User: The target is a DUF4286 domain-containing protein from Flavobacteriales: MIIYNTTFFVDAAVEEEWLEWFQNEQITNYLEKKHFSEGRFAKVTSHEQDGTVSYAMQLFCENQEKLMQFRKDILPYLQTESLKKFGTKVLSFETEMLHIKDFGSN

The starting minibinder is: MSEEEELEAEIRRAIRRLKRAMRAQGFDPETLKVSSVSINEDDFLVIELEGDGQSAVILLAAKTPLPIPKVEELLEVEEEEEE

This is the structural model for those sequences.
């Protein structure tokens, strides 16, 4: 199981517009072709950057082959749509992680 | 200023913002290298950066391709961290 983490660096001036668009349009596009089984989307609140807010999205992918197919077939479209609306006011950084363990209080 | 010089300045600004944001979140942007530079079907310049299980993409509205060594020079330029 791979965790595909995308961190979005959003210009504070467009945060509200981006957040509405991302939740209503982009998240659906990330999940539409079933490359990911689960996702979490959160605002990063521990950073103090002048004029920039950050969001993290963690998507769970079964194996590297499925992730590579997503990066080839889907990701370019998603990135182009973001550029069309927000340009460089929204930048992103991706990290691939190997999932080891879920745990909880139960 | 030529079209190429304007594009290079825009790329430098995007890289600087990306690197600053990465450092603020505890990532090391110095591990990133240019892996690809191309023009996509929508006439956007696509710069792909990769390193050690990390990646980033910078897209710009530009039709002028740049060679990878030129983009690598822009990536290696020391950034200003002052406001």
């Amino acid at each position: 199981m791979i965790i595909y983490n995308t961190t979005f660096f959003v210009d504070a001036a467009v945060e509200e517009e981006w957040l509405e668009w991302f939740q209503n349009e982009q998240i659906t596009n990330y999940l539409e072709k079933k490359h990911f089984s689960e996702g979490r989307f959160a605002k990063v609140t521990s950073h103090e950057q002048d004029g920039t807010v950050s969001y993290a999205m963690q998507l769970f992918c079964e194996n590297q082959e499925k992730l590579m197919q997503f990066r080839k077939d889907i990701l370019p479209y998603l990135q182009t749509e973001s550029l069309k609306k927000f340009g460089t006011k929204v930048l992103s950084f991706e990290t691939e992680m190997l999932h080891i363990k879920d745990f909880g209080s139960n | 200023m030529s079209e190429e010089e304007e594009l290079e300045a825009e790329i430098r600004r995007a890289i600087r913002r990306l690197k600053r944001a990465m450092r603020a979140q505890g990532f090391d942007p110095e591990t990133l290298k240019v892996s690809s530079v191309s023009i996509n079907e929508d006439d956007f310049l696509v710069i792909e950066l990769e390193g050690d299980g990390q990646s980033a993409v910078i897209l710009l509205a530009a039709k002028t391709p740049l060679p990878i060594p030129k983009v690598e020079e822009l990536l290696e330029v020391e950034e200003e961290e002052e406001e």

Where do they meet?

Expert: The binder's first helix and third strand lie against a target sheet bearing Phe9, Leu91, Phe93 and Glu94. Its strands also reach the target's helical residues Arg71, Gln79, Thr80 and Leu83. All structures and outcomes here are computed estimates of binding, with nothing measured.

User: What does alanine in place of the binder's Leu32 do? That loop leucine rests on target Phe93.

Expert: The candidate is predicted to bind worse and has no reliable placement. The smaller side chain may leave the loop poorly supported.

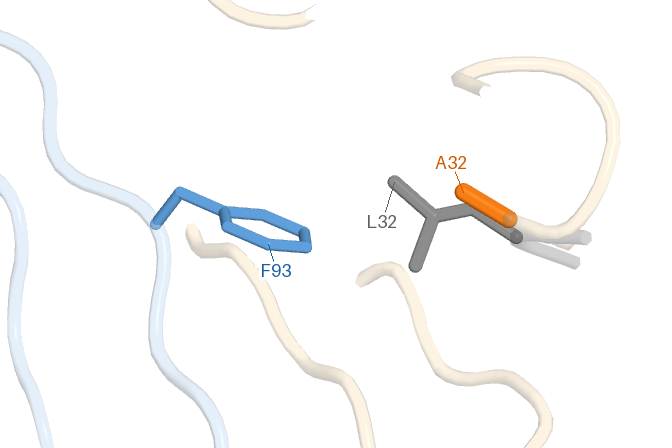
Alanine in place of Leu32 near Phe93, with the old side chain gray, the new orange and target residues blue. Dashes in these pictures mark polar contacts in a single prediction; the discussion ignores those that don't recur across predictions.

User: How about threonine in place of Val57 and phenylalanine in place of Leu60? In strand three, Val57 touches target Gln79, while Leu60 grazes Leu83 and Thr88.

Expert: This pair outperforms in silico and becomes the incumbent, the design that further mutations build on and are compared with. Thr57 stays against Gln79, and Phe60 settles onto Thr88. A polar neighbor for glutamine or the ring's fuller contact could be responsible.

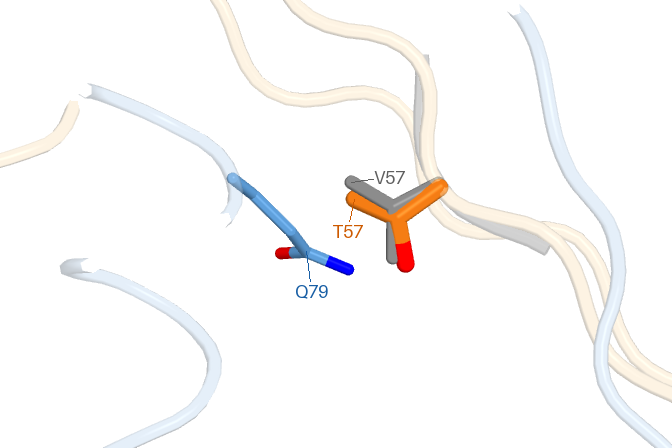
Threonine in place of Val57, beside target Gln79.

User: And alanine in place of Ser55, with valine in place of Thr57? Ser55 hydrogen-bonds to target Glu94 through both backbone and side chain, and Thr57 meets Gln79.

Expert: Predicted binding is worse. Val57 still meets Gln79, but Ala55 keeps only the backbone bond. Losing either hydroxyl may matter.

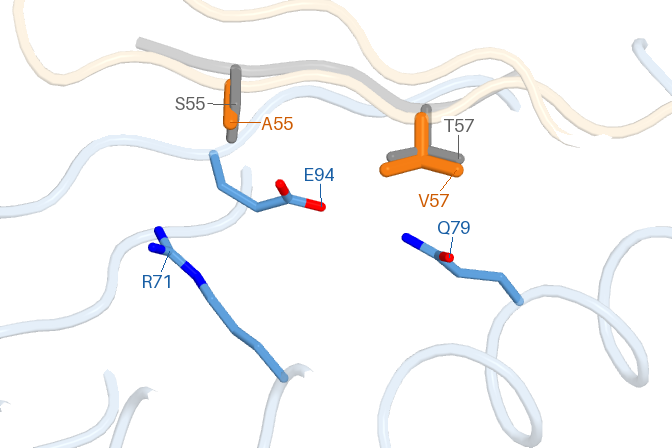
Alanine in place of Ser55 and valine in place of Thr57, near target Arg71, Gln79 and Glu94.

User: What about valine in place of Ile39, a first-strand residue with no lasting target contact?

Expert: The prediction hardly moves, so Ile39 stays. Valine makes no lasting contact either.

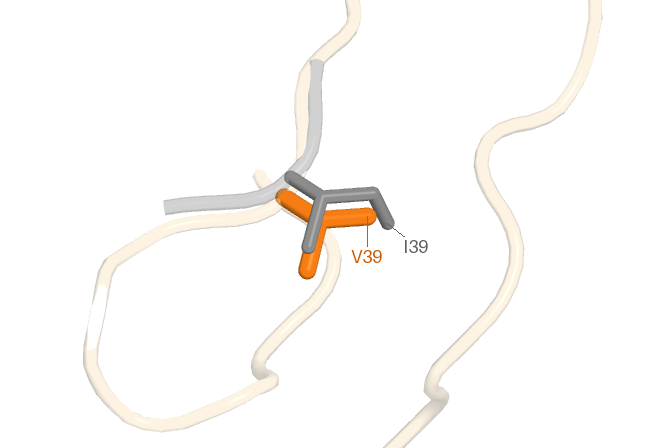
Valine in place of Ile39, with no target residue near enough to draw.

User: Take tyrosine in place of Arg17. This helix arginine lies against target Asp11, Lys89 and Leu91, and hydrogen-bonds to the backbones of Thr88 and Lys89.

Expert: It underperforms in silico. Tyrosine only brushes Leu91, probably because a rigid ring cannot reproduce arginine's flexible reach and multiple hydrogen-bond donors.

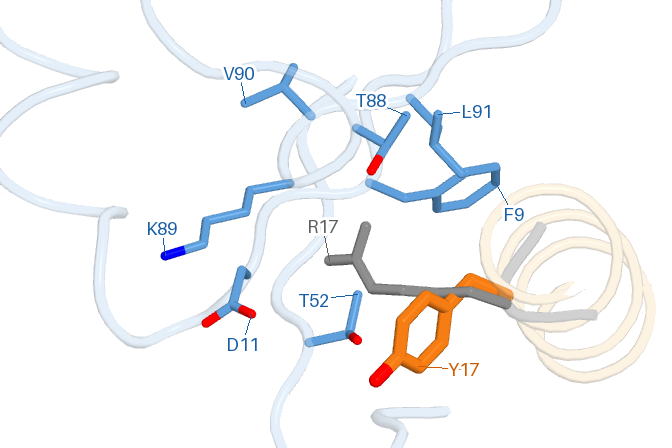
Tyrosine in place of Arg17, with target residues including Asp11, Thr88, Lys89 and Leu91.

User: What follows from tyrosine in place of Ala24 and proline in place of Ser55? Ala24, in the helix, touches target Gln49, and Ser55 bonds to Glu94.

Expert: The candidate is predicted to bind far worse, with no trustworthy arrangement emerging. Proline lacks the backbone NH used in strand pairing, and tyrosine may crowd the Gln49 loop. Either could be the cause.

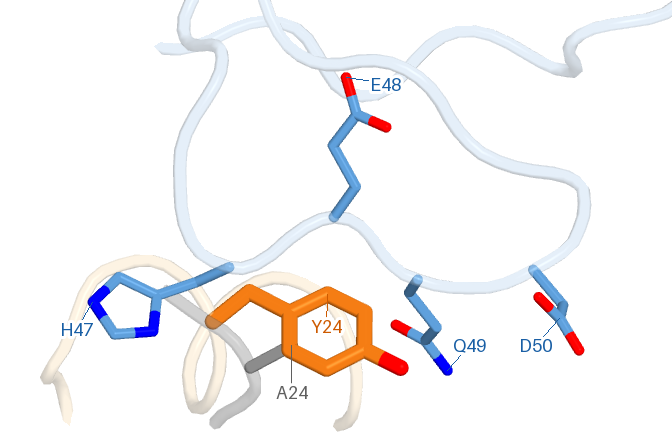
Tyrosine in place of Ala24, overlaid on the earlier pose beside target His47, Glu48, Gln49 and Asp50.

User: And glycine in place of Ala21, plus serine in place of Ala62? Ala21 touches target Phe9 and bonds to Gln49 through its backbone, while loop residue Ala62 has no regular partner.

Expert: Together they are predicted to bind better, making a new incumbent. Gly21 only skims Phe9 and Gln49, and Ser62 finds no partner, so the contacts do not explain the gain.

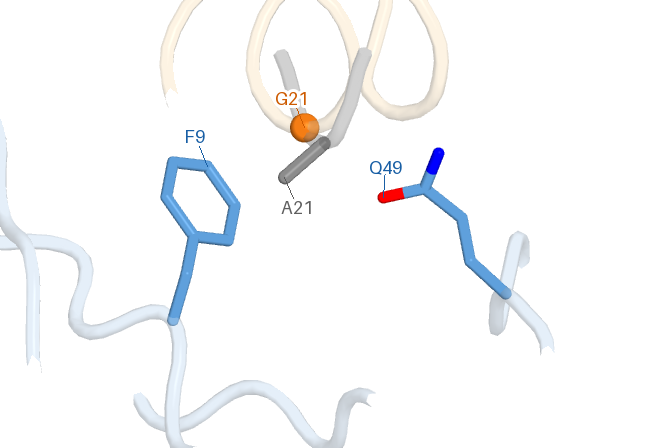
Glycine in place of Ala21, near target Phe9 and Gln49.

User: Suppose there is leucine in place of Arg17 and glutamate in place of Asn40. Arg17 bonds to the target's Thr88 and Lys89, and Asn40, in strand one, to Thr80.

Expert: That underperforms the incumbent in silico. Leu17 retains only Leu91, and Glu40 has no stable contact. The lost hydrogen bonds at either position are a plausible cause.

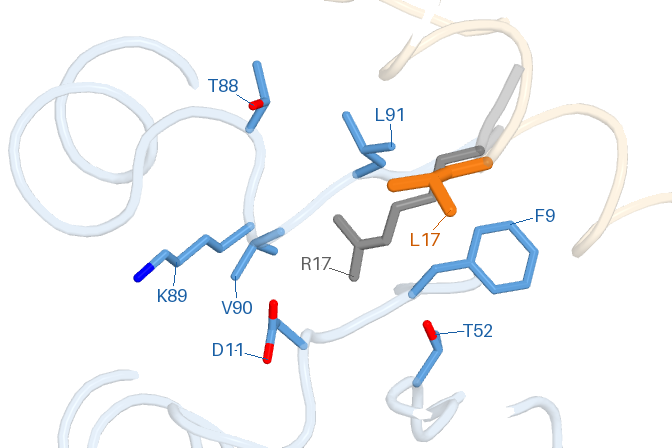
Leucine in place of Arg17, with target residues including Asp11, Thr88, Lys89 and Leu91.

User: How does valine in place of Ala14 fare? That helix alanine sits against target Thr88.

Expert: It is about level in silico, and Ala14 remains. Valine also reaches Leu91, but the binder's Arg17 leaves Asp11, perhaps offsetting the gain.

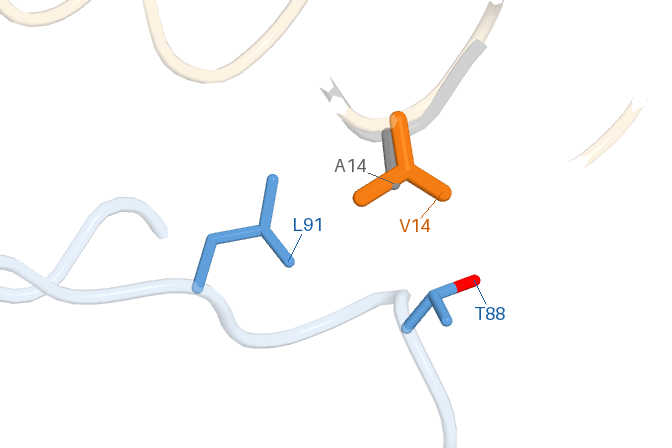
Valine in place of Ala14, beside target Thr88 and Leu91.

User: What about aspartate in place of Leu18 and leucine in place of Gln54? Leu18 presses on target Phe9 from the helix, and Gln54 skims Phe93, Glu94 and Thr95 from strand three.

Expert: Predicted binding is far worse. Asp18 touches Leu91 instead of Phe9, Leu54 meets Phe93, and the binder's Met22 loses Phe9. Burying a charge among hydrophobic residues is the likelier problem, though it is not isolated.

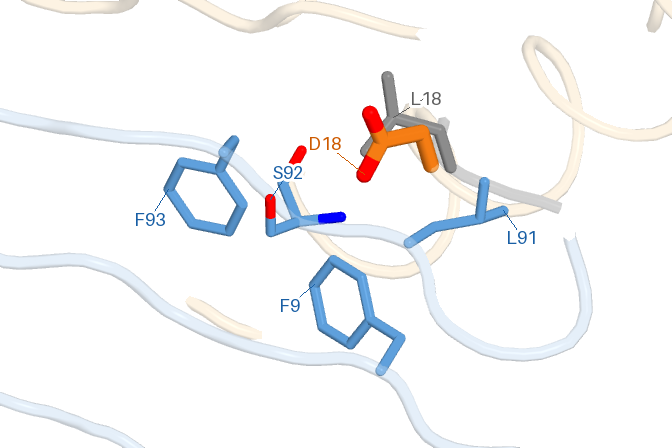
Aspartate in place of Leu18, near target Phe9, Leu91, Ser92 and Phe93.

User: And isoleucine in place of Gly21, with methionine in place of Glu50? Gly21 lightly touches target Phe9 and Gln49, while Glu50, in strand two, forms a salt bridge with Arg71.

Expert: The pair underperforms by a wide margin in silico. Ile21 contacts Phe9 and Thr52, but neighboring helix contacts rearrange, and Met50 scarcely reaches Arg71. Crowding, the lost charge pair or both may be at work.

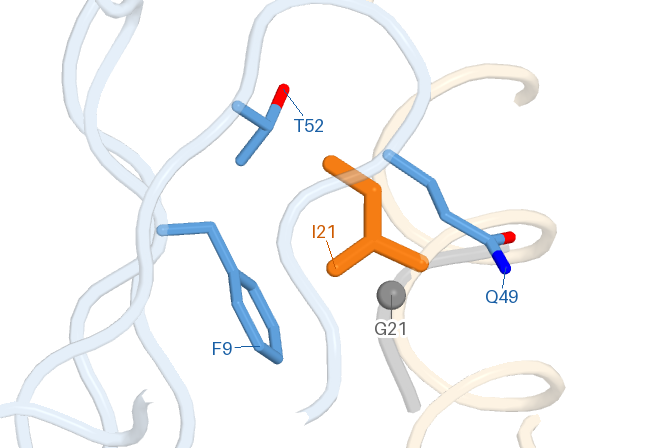
Isoleucine in place of Gly21, near target Phe9, Gln49 and Thr52.

User: Consider methionine in place of Gln25 and arginine in place of Leu59. The helix's Gln25 hydrogen-bonds to target Ser54, and strand three's Leu59 nestles against Gln79, Thr80 and Leu83.

Expert: This candidate is predicted to bind worse. Met25 trades its bond for contact with target Phe9 and Val44. Arg59 bonds to Gln79 and keeps Leu83 but loses Thr80. The new contacts apparently fail to repay the old.

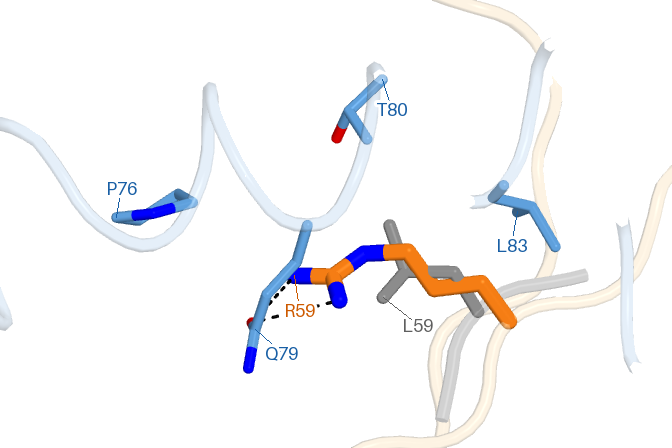
Arginine in place of Leu59, beside target Pro76, Gln79, Thr80 and Leu83.

User: What of glycine in place of Ala56 and asparagine in place of Leu59? Ala56 lies on target Phe93, and Leu59 on Gln79, Thr80 and Leu83.

Expert: They fall far short of the incumbent in silico. Gly56 just grazes Ser92 and Phe93, and Asn59 holds only Leu83. Both shed hydrophobic surface, and glycine may also loosen the strand.

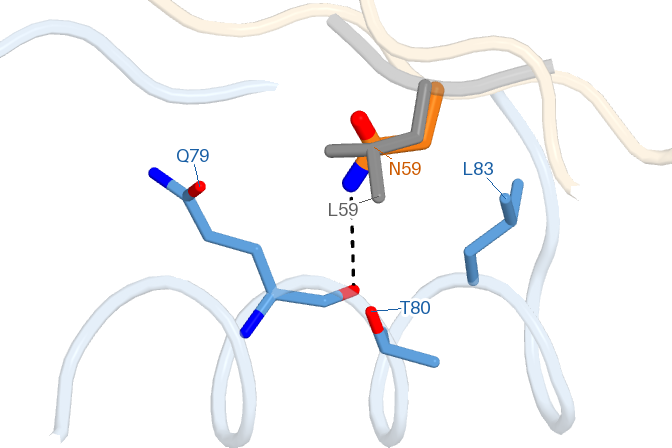
Asparagine in place of Leu59, beside target Gln79, Thr80 and Leu83.

User: And isoleucine in place of Phe27, with arginine in place of Ala56? Both touch target Phe93, one from a loop and one from strand three.

Expert: Much worse binding is predicted. Both keep Phe93 and Arg56 adds Glu94, but the binder's Gly53 loses its backbone bond to Glu96, and its Gln25 lets go of target Ser54. Arginine's bulk may disturb the fit, though the missing ring could also matter.

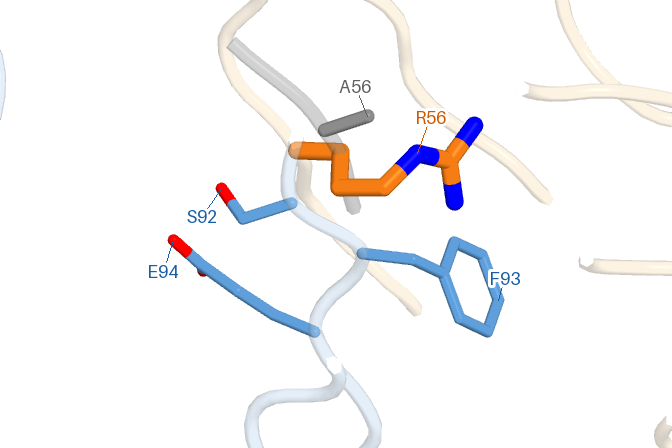
Arginine in place of Ala56, near target Ser92, Phe93 and Glu94.

User: How about glutamine in place of Glu10 and tyrosine in place of Phe44? Glu10 brushes target Thr88 from the helix, and Phe44 covers Thr80, Leu83 and Lys84 from strand two.

Expert: Predicted binding is essentially unchanged, so the incumbent stands. Gln10 has no persistent contact, and Tyr44 covers the same residues, suggesting that either ring serves.

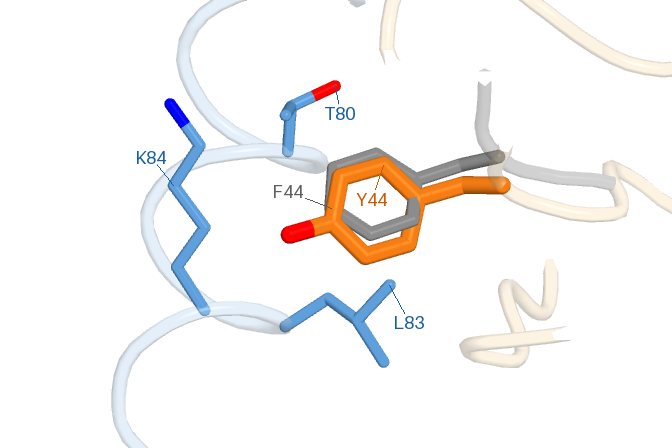
Tyrosine in place of Phe44, against target Thr80, Leu83 and Lys84.

User: What does isoleucine in place of Gln54 do? The glutamine makes only glancing contact with target Phe93, Glu94 and Thr95.

Expert: It outperforms in silico and takes over as incumbent. Ile54 rests on Phe93, and the binder's Phe27 gains Thr95, although its Gly53 loses the Glu96 bond. A branched hydrophobic side chain likely suits both the strand and the aromatic neighbor. Leucine makes the same Phe93 contact, which adds to the suspicion on Asp18 in that earlier pair.

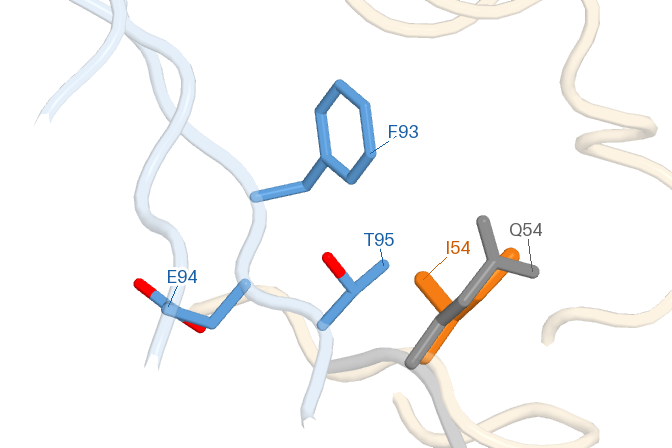
Isoleucine in place of Gln54, near target Phe93, Glu94 and Thr95.

User: And tyrosine in place of Phe27, whose ring touches target Phe93 and Thr95?

Expert: The two are comparable in silico, and Phe27 is kept. Tyrosine preserves both contacts, and its hydroxyl seems to add nothing.

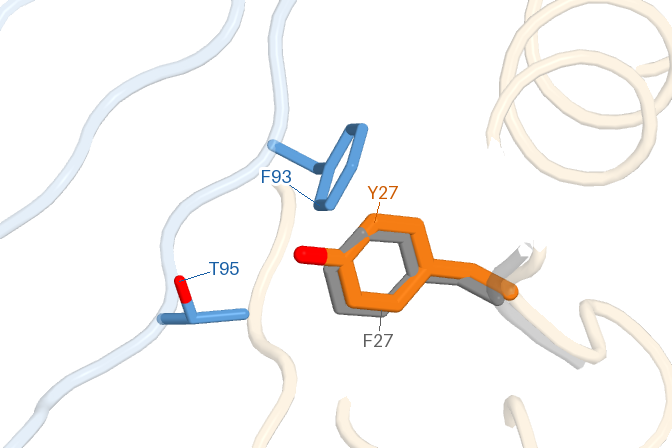
Tyrosine in place of Phe27, beside target Phe93 and Thr95.

User: Which design comes out best?

Expert: The one carrying Gly21, Ile54, Thr57, Phe60 and Ser62, which is predicted to bind far better than the start: MSEEEELEAEIRRAIRRLKRGMRAQGFDPETLKVSSVSINEDDFLVIELEGDGISATILFASKTPLPIPKVEELLEVEEEEEE

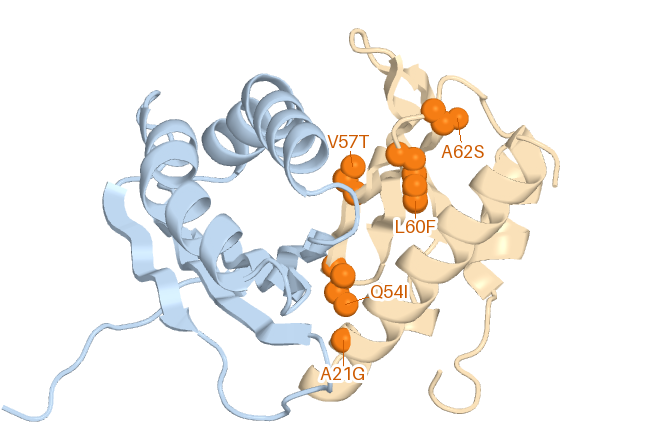
The final complex, with the target pale blue, the binder pale orange and changed side chains as orange spheres.

User: What does this target want from a binder?

Expert: The predictions favor hydrophobic cover for the target's sheet, with binder Leu18 on Phe9, and Met22, Ile54, a small Ala56 and an aromatic residue at 27 around Phe93. Binder Leu59 and a ring at 44 cover the target helix near Leu83, while Phe60 meets Thr88.

They also favor specific polar partners: binder Arg17 for the Thr88 backbone, Gln25 for target Ser54, Asn40 for Thr80, Ser55 for Arg71 and Glu94, and Thr57 for Gln79.

They disfavor shrinking binder Leu32 to alanine and replacing Arg17 with tyrosine. On the less certain evidence of paired mutations, they also argue against a charge at binder position 18, bulk at 21 or 24, removing Glu50's charge, proline at 55, glycine or arginine at 56, and polar residues at 59.